# A minibinder against a UPF0102 protein from Oleiphilus

The target was the UPF0102 protein A3738_15885, from an unclassified Oleiphilus. Its site centred on a helix bearing both hydrophobic and polar side chains, flanked by loops.

Target sequence: MNNKGTKYERLAEKHLLKNGLKLIARNYSCRLGEIDLIMRDHHAIVFVEVRYRKTDTFGSAQESINNPKQAKLVKTALLYMQQHKLFDSTCRFDTVTFDTHECKQPINWIKSAFGAH

Starting minibinder, 83 residues: QNEEEEEEAIELISAAIYILKLLLEIFKEEGESPSKISRATKIVEKYARKLRRAAKEGKLTKKIVRKLLRDGIKEVFKILDEQ

This is the structural model for those sequences.
């Protein structure tokens, strides 16, 4: 039985595939952290973070910034690139966010959300 | 006249140094010896100096930052791969 996070990860994957990206790996994990999806966009390796957000009052918008979580993602991606000898490849970090209050367009794909190179 | 370019260069240097410092965190979290951590730290400091020098000389571009960062990451990871 899939949990809620797996459902959104599969929806994000489907969306990215429809937009021409290719899947490399799902749920890559190591001691440093986890990466929800690793995709390829032409020559670029794309590390994808999938988020499920509840839209609340304006005060909760700033809680989405989490430096420790972002640091873990970057460290995990660096280790992945080392292990697969990908440092000569272009890479970027993308975010796919699902918003429960947008019934018509619940998926928000942000290219190069952070750490673009 | 080039204040906008200088601001971009400062941001690029800060981001690159942040990433290089994350490499040192990887060494600590993997339980690497103090000797390996010291050697990795020296390499990180070397590349931070190269980045700052390029900025002082007005040569800092996205291409140069990427090259220096990639080279720095590769050198640090060679230490991580040692037996």
């Amino acid at each position: 039985m899939n949990n809620k996070g797996t459902k959104y990860e599969r929806l994000a994957e489907k969306h990215l595939l429809k937009n021409g990206l290719k899947l490399i790996a799902r749920n890559y994990s190591c001691r440093l952290g986890e990466i929800d999806l690793i995709m390829r966009d032409h020559h670029a390796i794309v590390f994808v973070e999938v988020r499920y957000r509840k839209t609340d009052t304006f005060g909760s918008a700033q809680e989405s910034i989490n430096n420790p979580k972002q640091a873990k993602l970057v460290k995990t991606a660096l280790l992945y690139m080392q292990q697969h000898k990908l440092f000569d490849s272009t890479c970027r970090f993308d975010t796919v966010t699902f918003d429960t209050h947008e019934c018509k367009q619940p998926i928000n794909w942000i290219k190069s959300a952070f750490g673009a190179h | 006249q080039n204040e906008e370019e200088e601001e971009e260069a400062i941001e690029l240097i800060s981001a690159a140094i942040y990433i290089l410092k994350l490499l040192l965190e990887i060494f600590k979290e993997e339980g690497e010896s103090p000797s390996k951590i010291s050697r990795a730290t020296k390499i990180v400091e070397k590349y931070a100096r190269k980045l700052r020098r390029a900025a002082k000389e007005g040569k800092l571009t996205k291409k140069i930052v990427r090259k220096l960062l990639r080279d720095g990451i590769k050198e640090v990871f060679k230490i991580l791969d040692e037996q």

Every structure and every effect on binding reported here came from computation, not experiment.

Initially, binder helix 1 laid Leu22, Leu23 and Ile26 across a patch formed by target Leu32, Val74, Lys75 and Leu78, while its Glu25 and Glu29 formed salt bridges with Lys75. From binder helix 3, Arg70, Ile73, Lys74 and Phe77 gathered around target Phe87. A script chose the swaps, and each design was compared with its parent sequence, the best up to that point.

## The central helix and the Phe87 loop

Introducing L69F and F77Y into the binder left its predicted affinity about the same, and neither swap was kept. Binder Leu69 had grazed target His117, whereas Phe69 lay against Ala113 and Phe114. Binder Tyr77 still met target Gln82 and Phe87, but exchanged packing against Leu78 for a hydrogen bond to its backbone. Binder Leu80 and Asp81 reached target Gln82 and Lys85, respectively, while binder Ile73 left Phe87, so gains and losses may have cancelled.

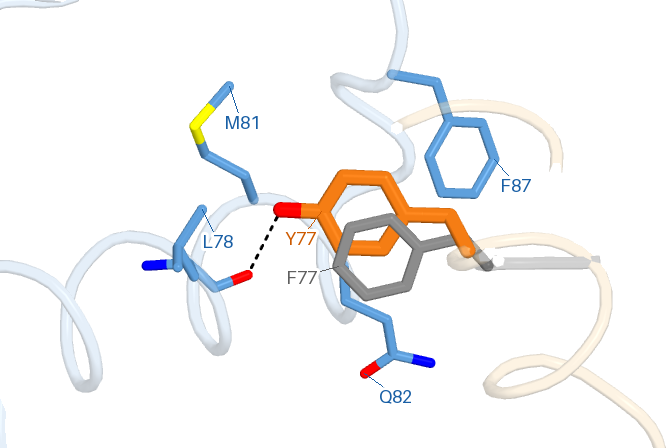
F77Y, with the old binder overlaid on the new pose, showing the old side chain in gray, the new in orange, and target Leu78, Met81, Gln82 and Phe87 in blue. These views use one predicted model apiece and draw its polar contacts as dashes; a bond that most other predictions lack is treated as absent in the text.

In the models, L22E with E25P appeared to compromise binding severely, and no reliable pose emerged. Binder Leu22 had covered target Val74 and Lys75, and binder Glu25 had paired with that lysine. A carboxylate on a hydrophobic patch and a proline within a helix were both plausible causes.

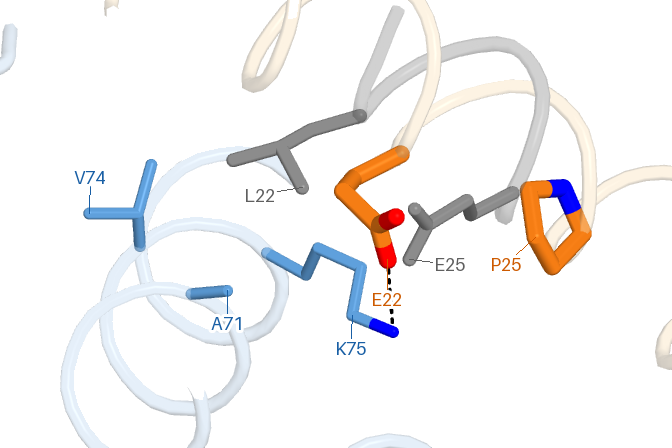
L22E and E25P beside target Ala71, Val74 and Lys75.

Owing to R70W and I73N, the predicted complex weakened greatly. Binder Arg70 and Ile73 had both leaned on target Phe87. Reshaping the surface around that ring may have been costly, but the binder's placement was too uncertain to show how.

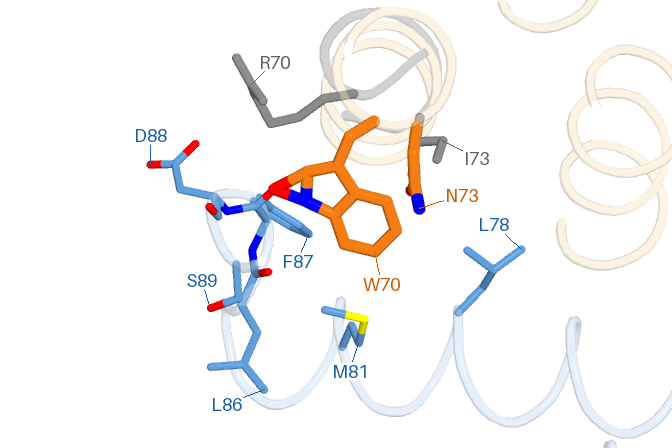
R70W and I73N near target Leu78, Met81, Phe87 and Asp88.

E25P and K74Y were evaluated together, and the predicted effect on binding was strongly unfavorable, with no dependable pose. The swaps removed the charges that had paired binder Glu25 with target Lys75 and binder Lys74 with target Asp88. Proline, which cannot donate a backbone hydrogen bond, may also have disturbed helix 1.

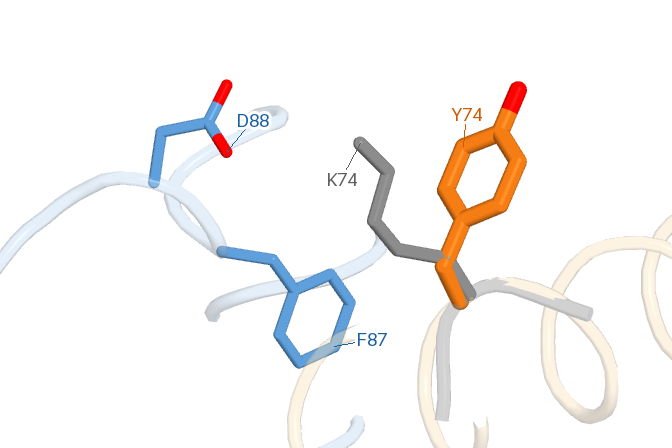
K74Y, overlaid on the parent's pose, with target Phe87 and Asp88.

## The Leu32 loop and the helix face

Introducing Y18D and E30F left predicted affinity essentially unchanged, so the parent sequence stood. Binder Tyr18 had only brushed target Asn67 and Ala71, and Asp18 met Ile65 instead. Binder Glu30 had skimmed target Arg31 and Leu32, whereas Phe30 rested on Arg31 and Leu79. These peripheral positions seemed tolerant, although opposing effects could have been hidden.

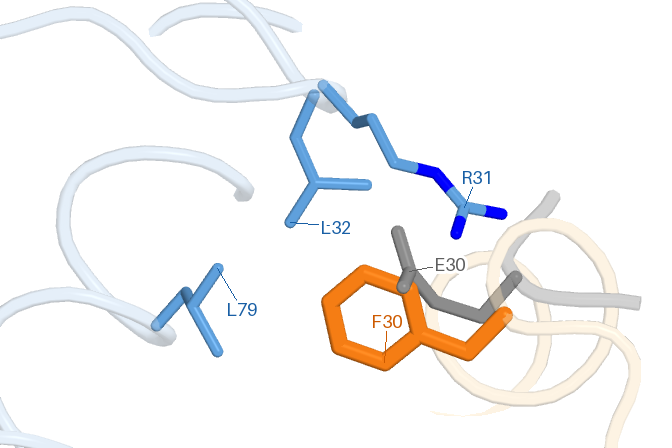
E30F beside target Arg31, Leu32 and Leu79.

By computation, E29M with D81A appeared to impair binding greatly, leaving the binder's position unresolved. Binder Glu29 had touched target Leu32 and paired with Lys75, while binder Asp81 had hydrogen-bonded to target Gln82. Neither new side chain could reproduce those polar links, which may explain the loss.

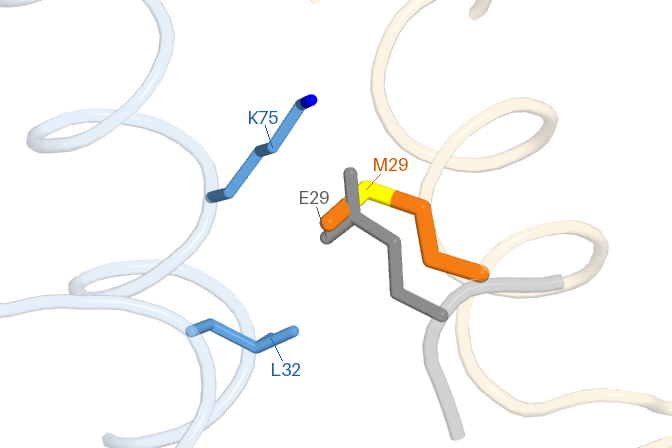
E29M with target Leu32 and Lys75.

With L22T and R66N, the modelled complex weakened and the pose shifted. Binder Thr22 retained leucine's contacts with target Val74 and Lys75 and added Leu78, while binder Asn66 lost arginine's faint touch on target His117. Binder Glu29 also slid off target Leu32. The smaller, more polar threonine perhaps covered the patch less well, although its effect was not isolated.

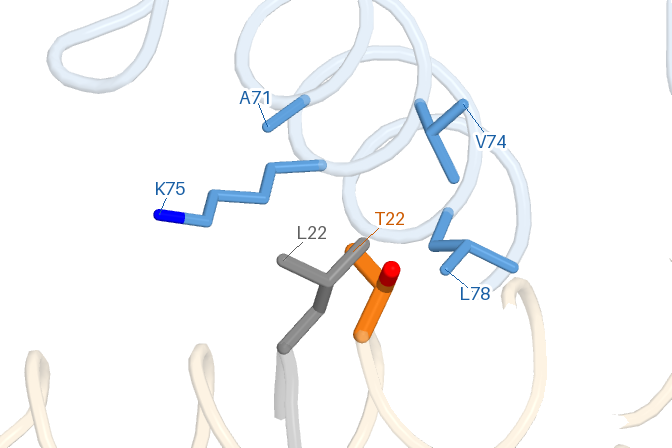
L22T among target Ala71, Val74, Lys75 and Leu78.

For L23Q with D81L, the verdict on predicted binding was strongly unfavorable, and no trustworthy arrangement was found. A polar amide replaced the binder leucine against target Leu78, and a hydrocarbon replaced the hydrogen-bond partner of target Gln82. Either mismatch could have been responsible.

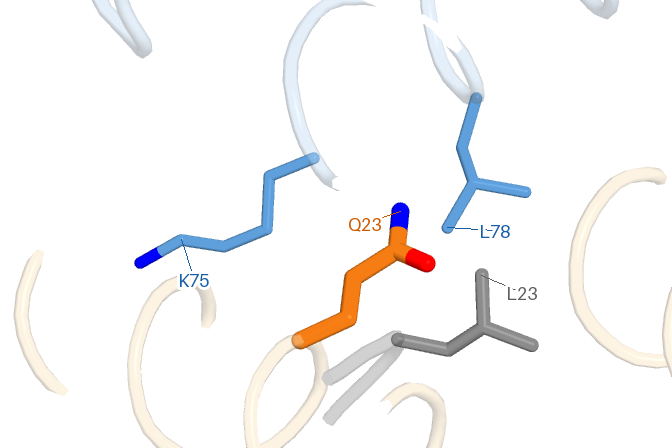
L23Q, overlaid on the parent's pose, with target Lys75 and Leu78.

Introducing E29R and R70M sharply decreased predicted affinity and left the docking uncertain. Binder position 29, formerly paired with target Lys75, now carried a like charge that might repel it. Methionine also replaced the binder arginine that had lain against target Phe87.

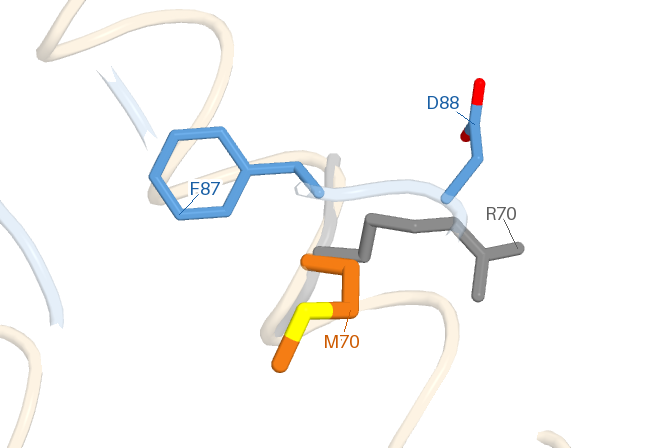
R70M, overlaid on the parent's pose, with target Phe87 and Asp88.

In the calculations, L22W with L69Y appeared to damage binding severely, and no convincing pose resulted. Tryptophan may have been too bulky for the place binder Leu22 held against target Val74 and Lys75. Binder position 69, only just reaching target His117, had earlier accepted phenylalanine, making it the less likely cause. The starting design remained the parent sequence.

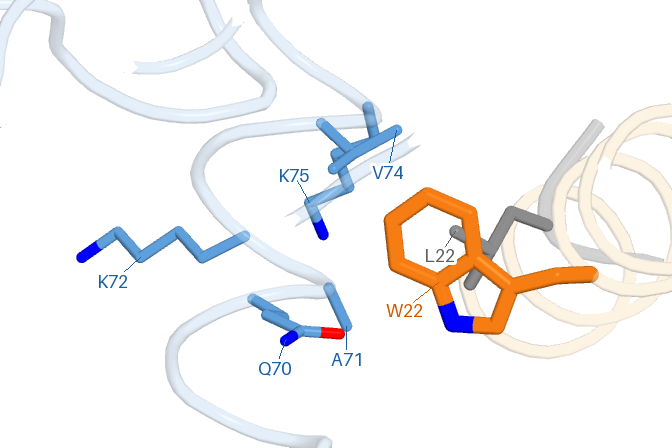
L22W among target Gln70, Ala71, Val74 and Lys75.

## The two ends of the central helix

Owing to Y18W and L80F, the predicted complex strengthened, and both swaps were carried forward. Where binder Tyr18 had made only glancing contact, Trp18 spread over target Asn66, Gln70, Ala71 and Val74. Binder Leu80 had lacked a consistent partner, but Phe80 reached target Leu79 and Gln82. The larger side chains plausibly buried more surface at each end of the helix, though neither could be credited alone.

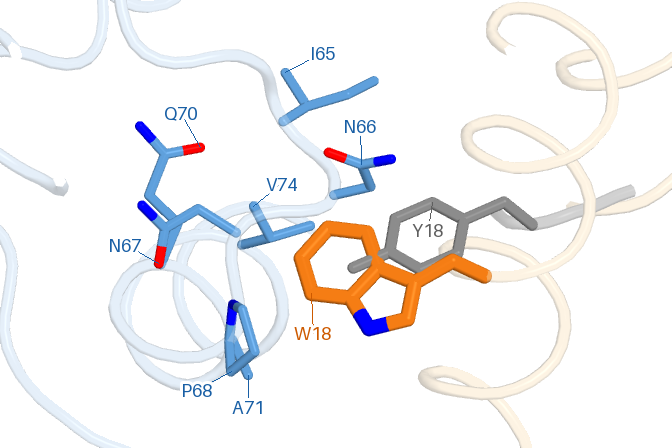
Y18W near target Ile65, Asn66, Gln70, Ala71 and Val74.

F77Y and D81N were assessed next, and the prediction for binding was unfavorable. Binder Tyr77 again hydrogen-bonded to the backbone of target Leu78, and binder Ile73 again lost target Phe87. Binder Asn81 preserved the hydrogen bond to target Gln82. Being neutral, however, it could not form the salt bridge to target Lys85 that may have compensated in the earlier Tyr77 design.

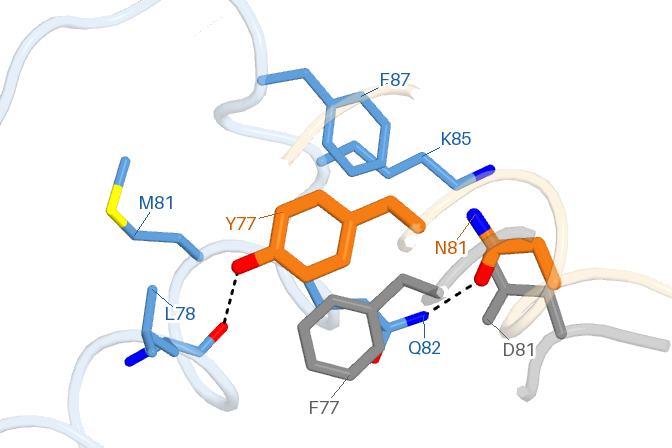
F77Y and D81N with target Leu78, Gln82, Lys85 and Phe87.

## Leu78 and the target's C-terminal tail

Introducing I26V and I73L increased predicted affinity, giving a new parent sequence. Binder Val26 kept target Leu32 and Lys75 but traded Leu78 for Leu79. Binder Ile73 had by then touched both target Leu78 and Phe87, whereas Leu73 met only Leu78. Binder Ile19, Glu25 and Glu30 gained packing against target Val74, Lys75 and Leu79, respectively. Closer seating of helix 1 may have outweighed losses on helix 3, where Phe80 left target Leu79 and Asp81 gave up its hydrogen bond to target Gln82.

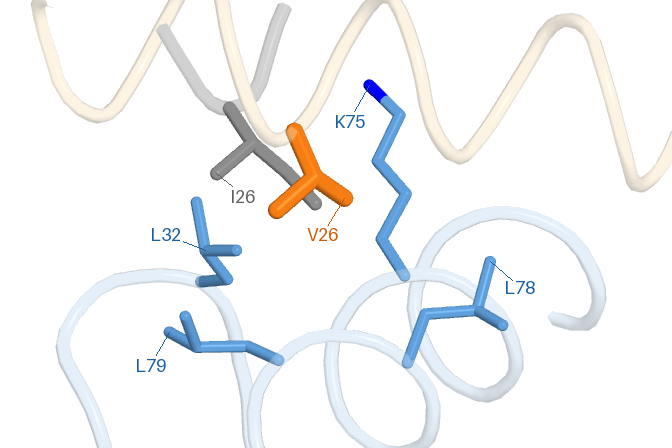
I26V among target Leu32, Lys75, Leu78 and Leu79.

As modelled, F27T with L73F appeared to compromise binding. Binder Thr27 lost phenylalanine's marginal contact with target Gln82, while binder Phe73 kept target Leu78 and added Phe114. Helix 3 gained other contacts too, but binder Ile19, Glu25 and Val26 lost their recently acquired packing, suggesting that helix 1 sat less snugly.

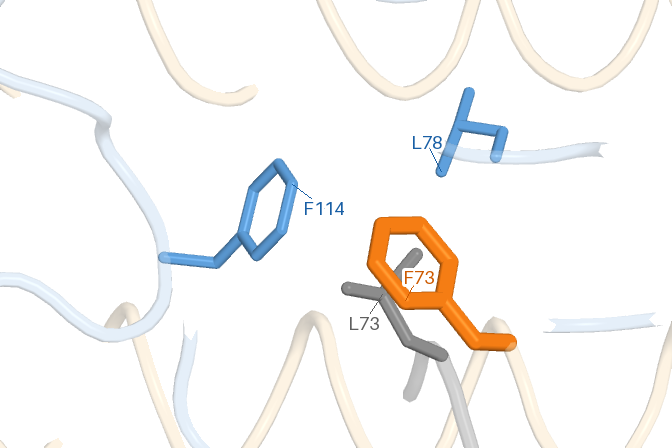
L73F with target Leu78 and Phe114.

Through A15M and L73Q, the computed complex strengthened, and both swaps entered the parent sequence. Binder Ala15 had scarcely reached target Ile65, whereas the longer, flexible Met15 lay against Ile65 and Gly115. Binder Gln73 largely withdrew from target Leu78, and binder Phe77 lost that contact as well. Added reach toward the tail offered a likely explanation, but the swaps were not tested separately.

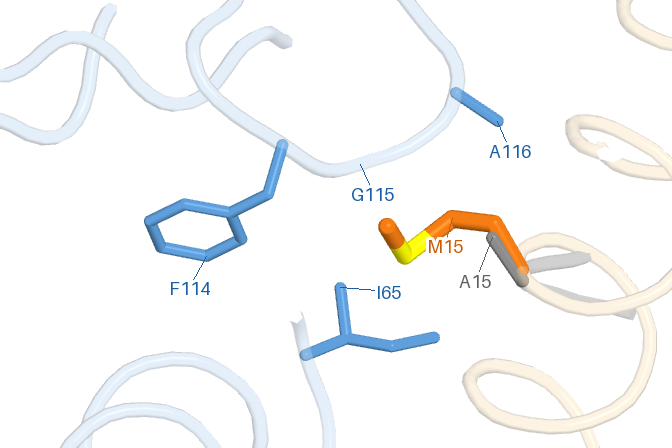
A15M beside target Ile65, Phe114, Gly115 and Ala116.

L23A and Q73L were evaluated as a pair, and the predicted effect on binding was unfavorable. Binder Leu73 regained target Leu78, but the short Ala23 nearly lost it. Binder Met15 and Arg70 parted from target Gly115 and Thr90, and binder Arg66 lost the parent's hydrogen bond to the backbone of target His117. Covering Leu78 from helix 3 apparently did not make up for these losses.

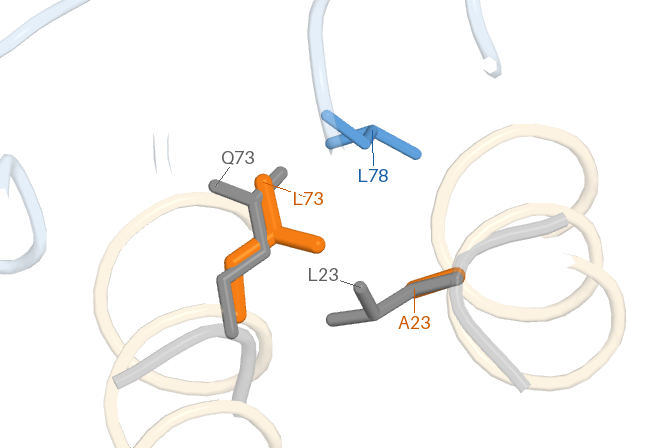
Q73L and L23A with target Leu78.

Introducing E30Y and R66L greatly decreased predicted affinity. Binder Tyr30 kept target Leu79 and added Leu32, but forfeited glutamate's salt bridge to Arg31. Binder Leu66 touched target Ala116 in place of arginine's packing and hydrogen bond at His117, and binder Met15, Ile19 and Leu69 all lost contacts with the tail. Since an aromatic residue at position 30 had been tolerated earlier, release of the tail may have mattered more, although that earlier parent had no Arg31 salt bridge to lose.

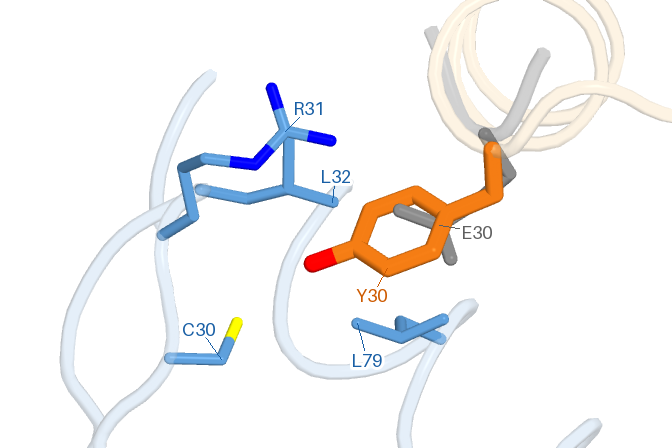
E30Y beside target Cys30, Arg31, Leu32 and Leu79.

## The whole interface

The best design carried A15M, Y18W, I26V, I73Q (by way of leucine) and L80F. It was predicted to bind far better than the start, with a confidently modelled interface.

Final sequence: QNEEEEEEAIELISMAIWILKLLLEVFKEEGESPSKISRATKIVEKYARKLRRAAKEGKLTKKIVRKLLRDGQKEVFKIFDEQ

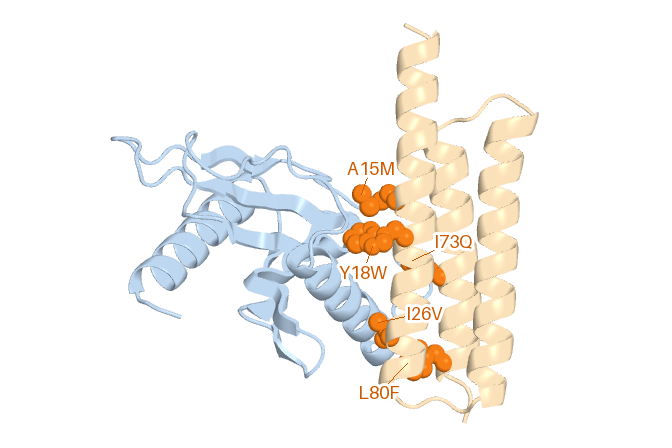
The final complex, with the target in pale blue, the binder in pale orange and side chains that differ from the start as orange spheres.

The predictions favored a hydrophobic stripe on binder helix 1, with moderately sized aliphatic residues (Leu22, Leu23 and Val26) over the target's central helix and larger ones (Met15 and Trp18) reaching target Ile65. On helix 3, they favored retaining Phe77 against target Met81, Gln82 and Phe87. Binder position 73 did not have to be hydrophobic, and Phe80 was not among the final contacts.

Around this core, the models favored complementary polar groups: binder Glu25 and Glu29 for target Lys75, Glu30 for target Arg31, Lys74 for target Asp88, Asp81 for target Lys85, and Arg66 for the backbone of target His117. Because swaps came in pairs, individual liabilities remained inferences. With that caution, the predictions argued against proline within helix 1, polar or very bulky residues at binder position 22, small or polar residues at 23, and loss of the charged side chains at 29, 66 and 81.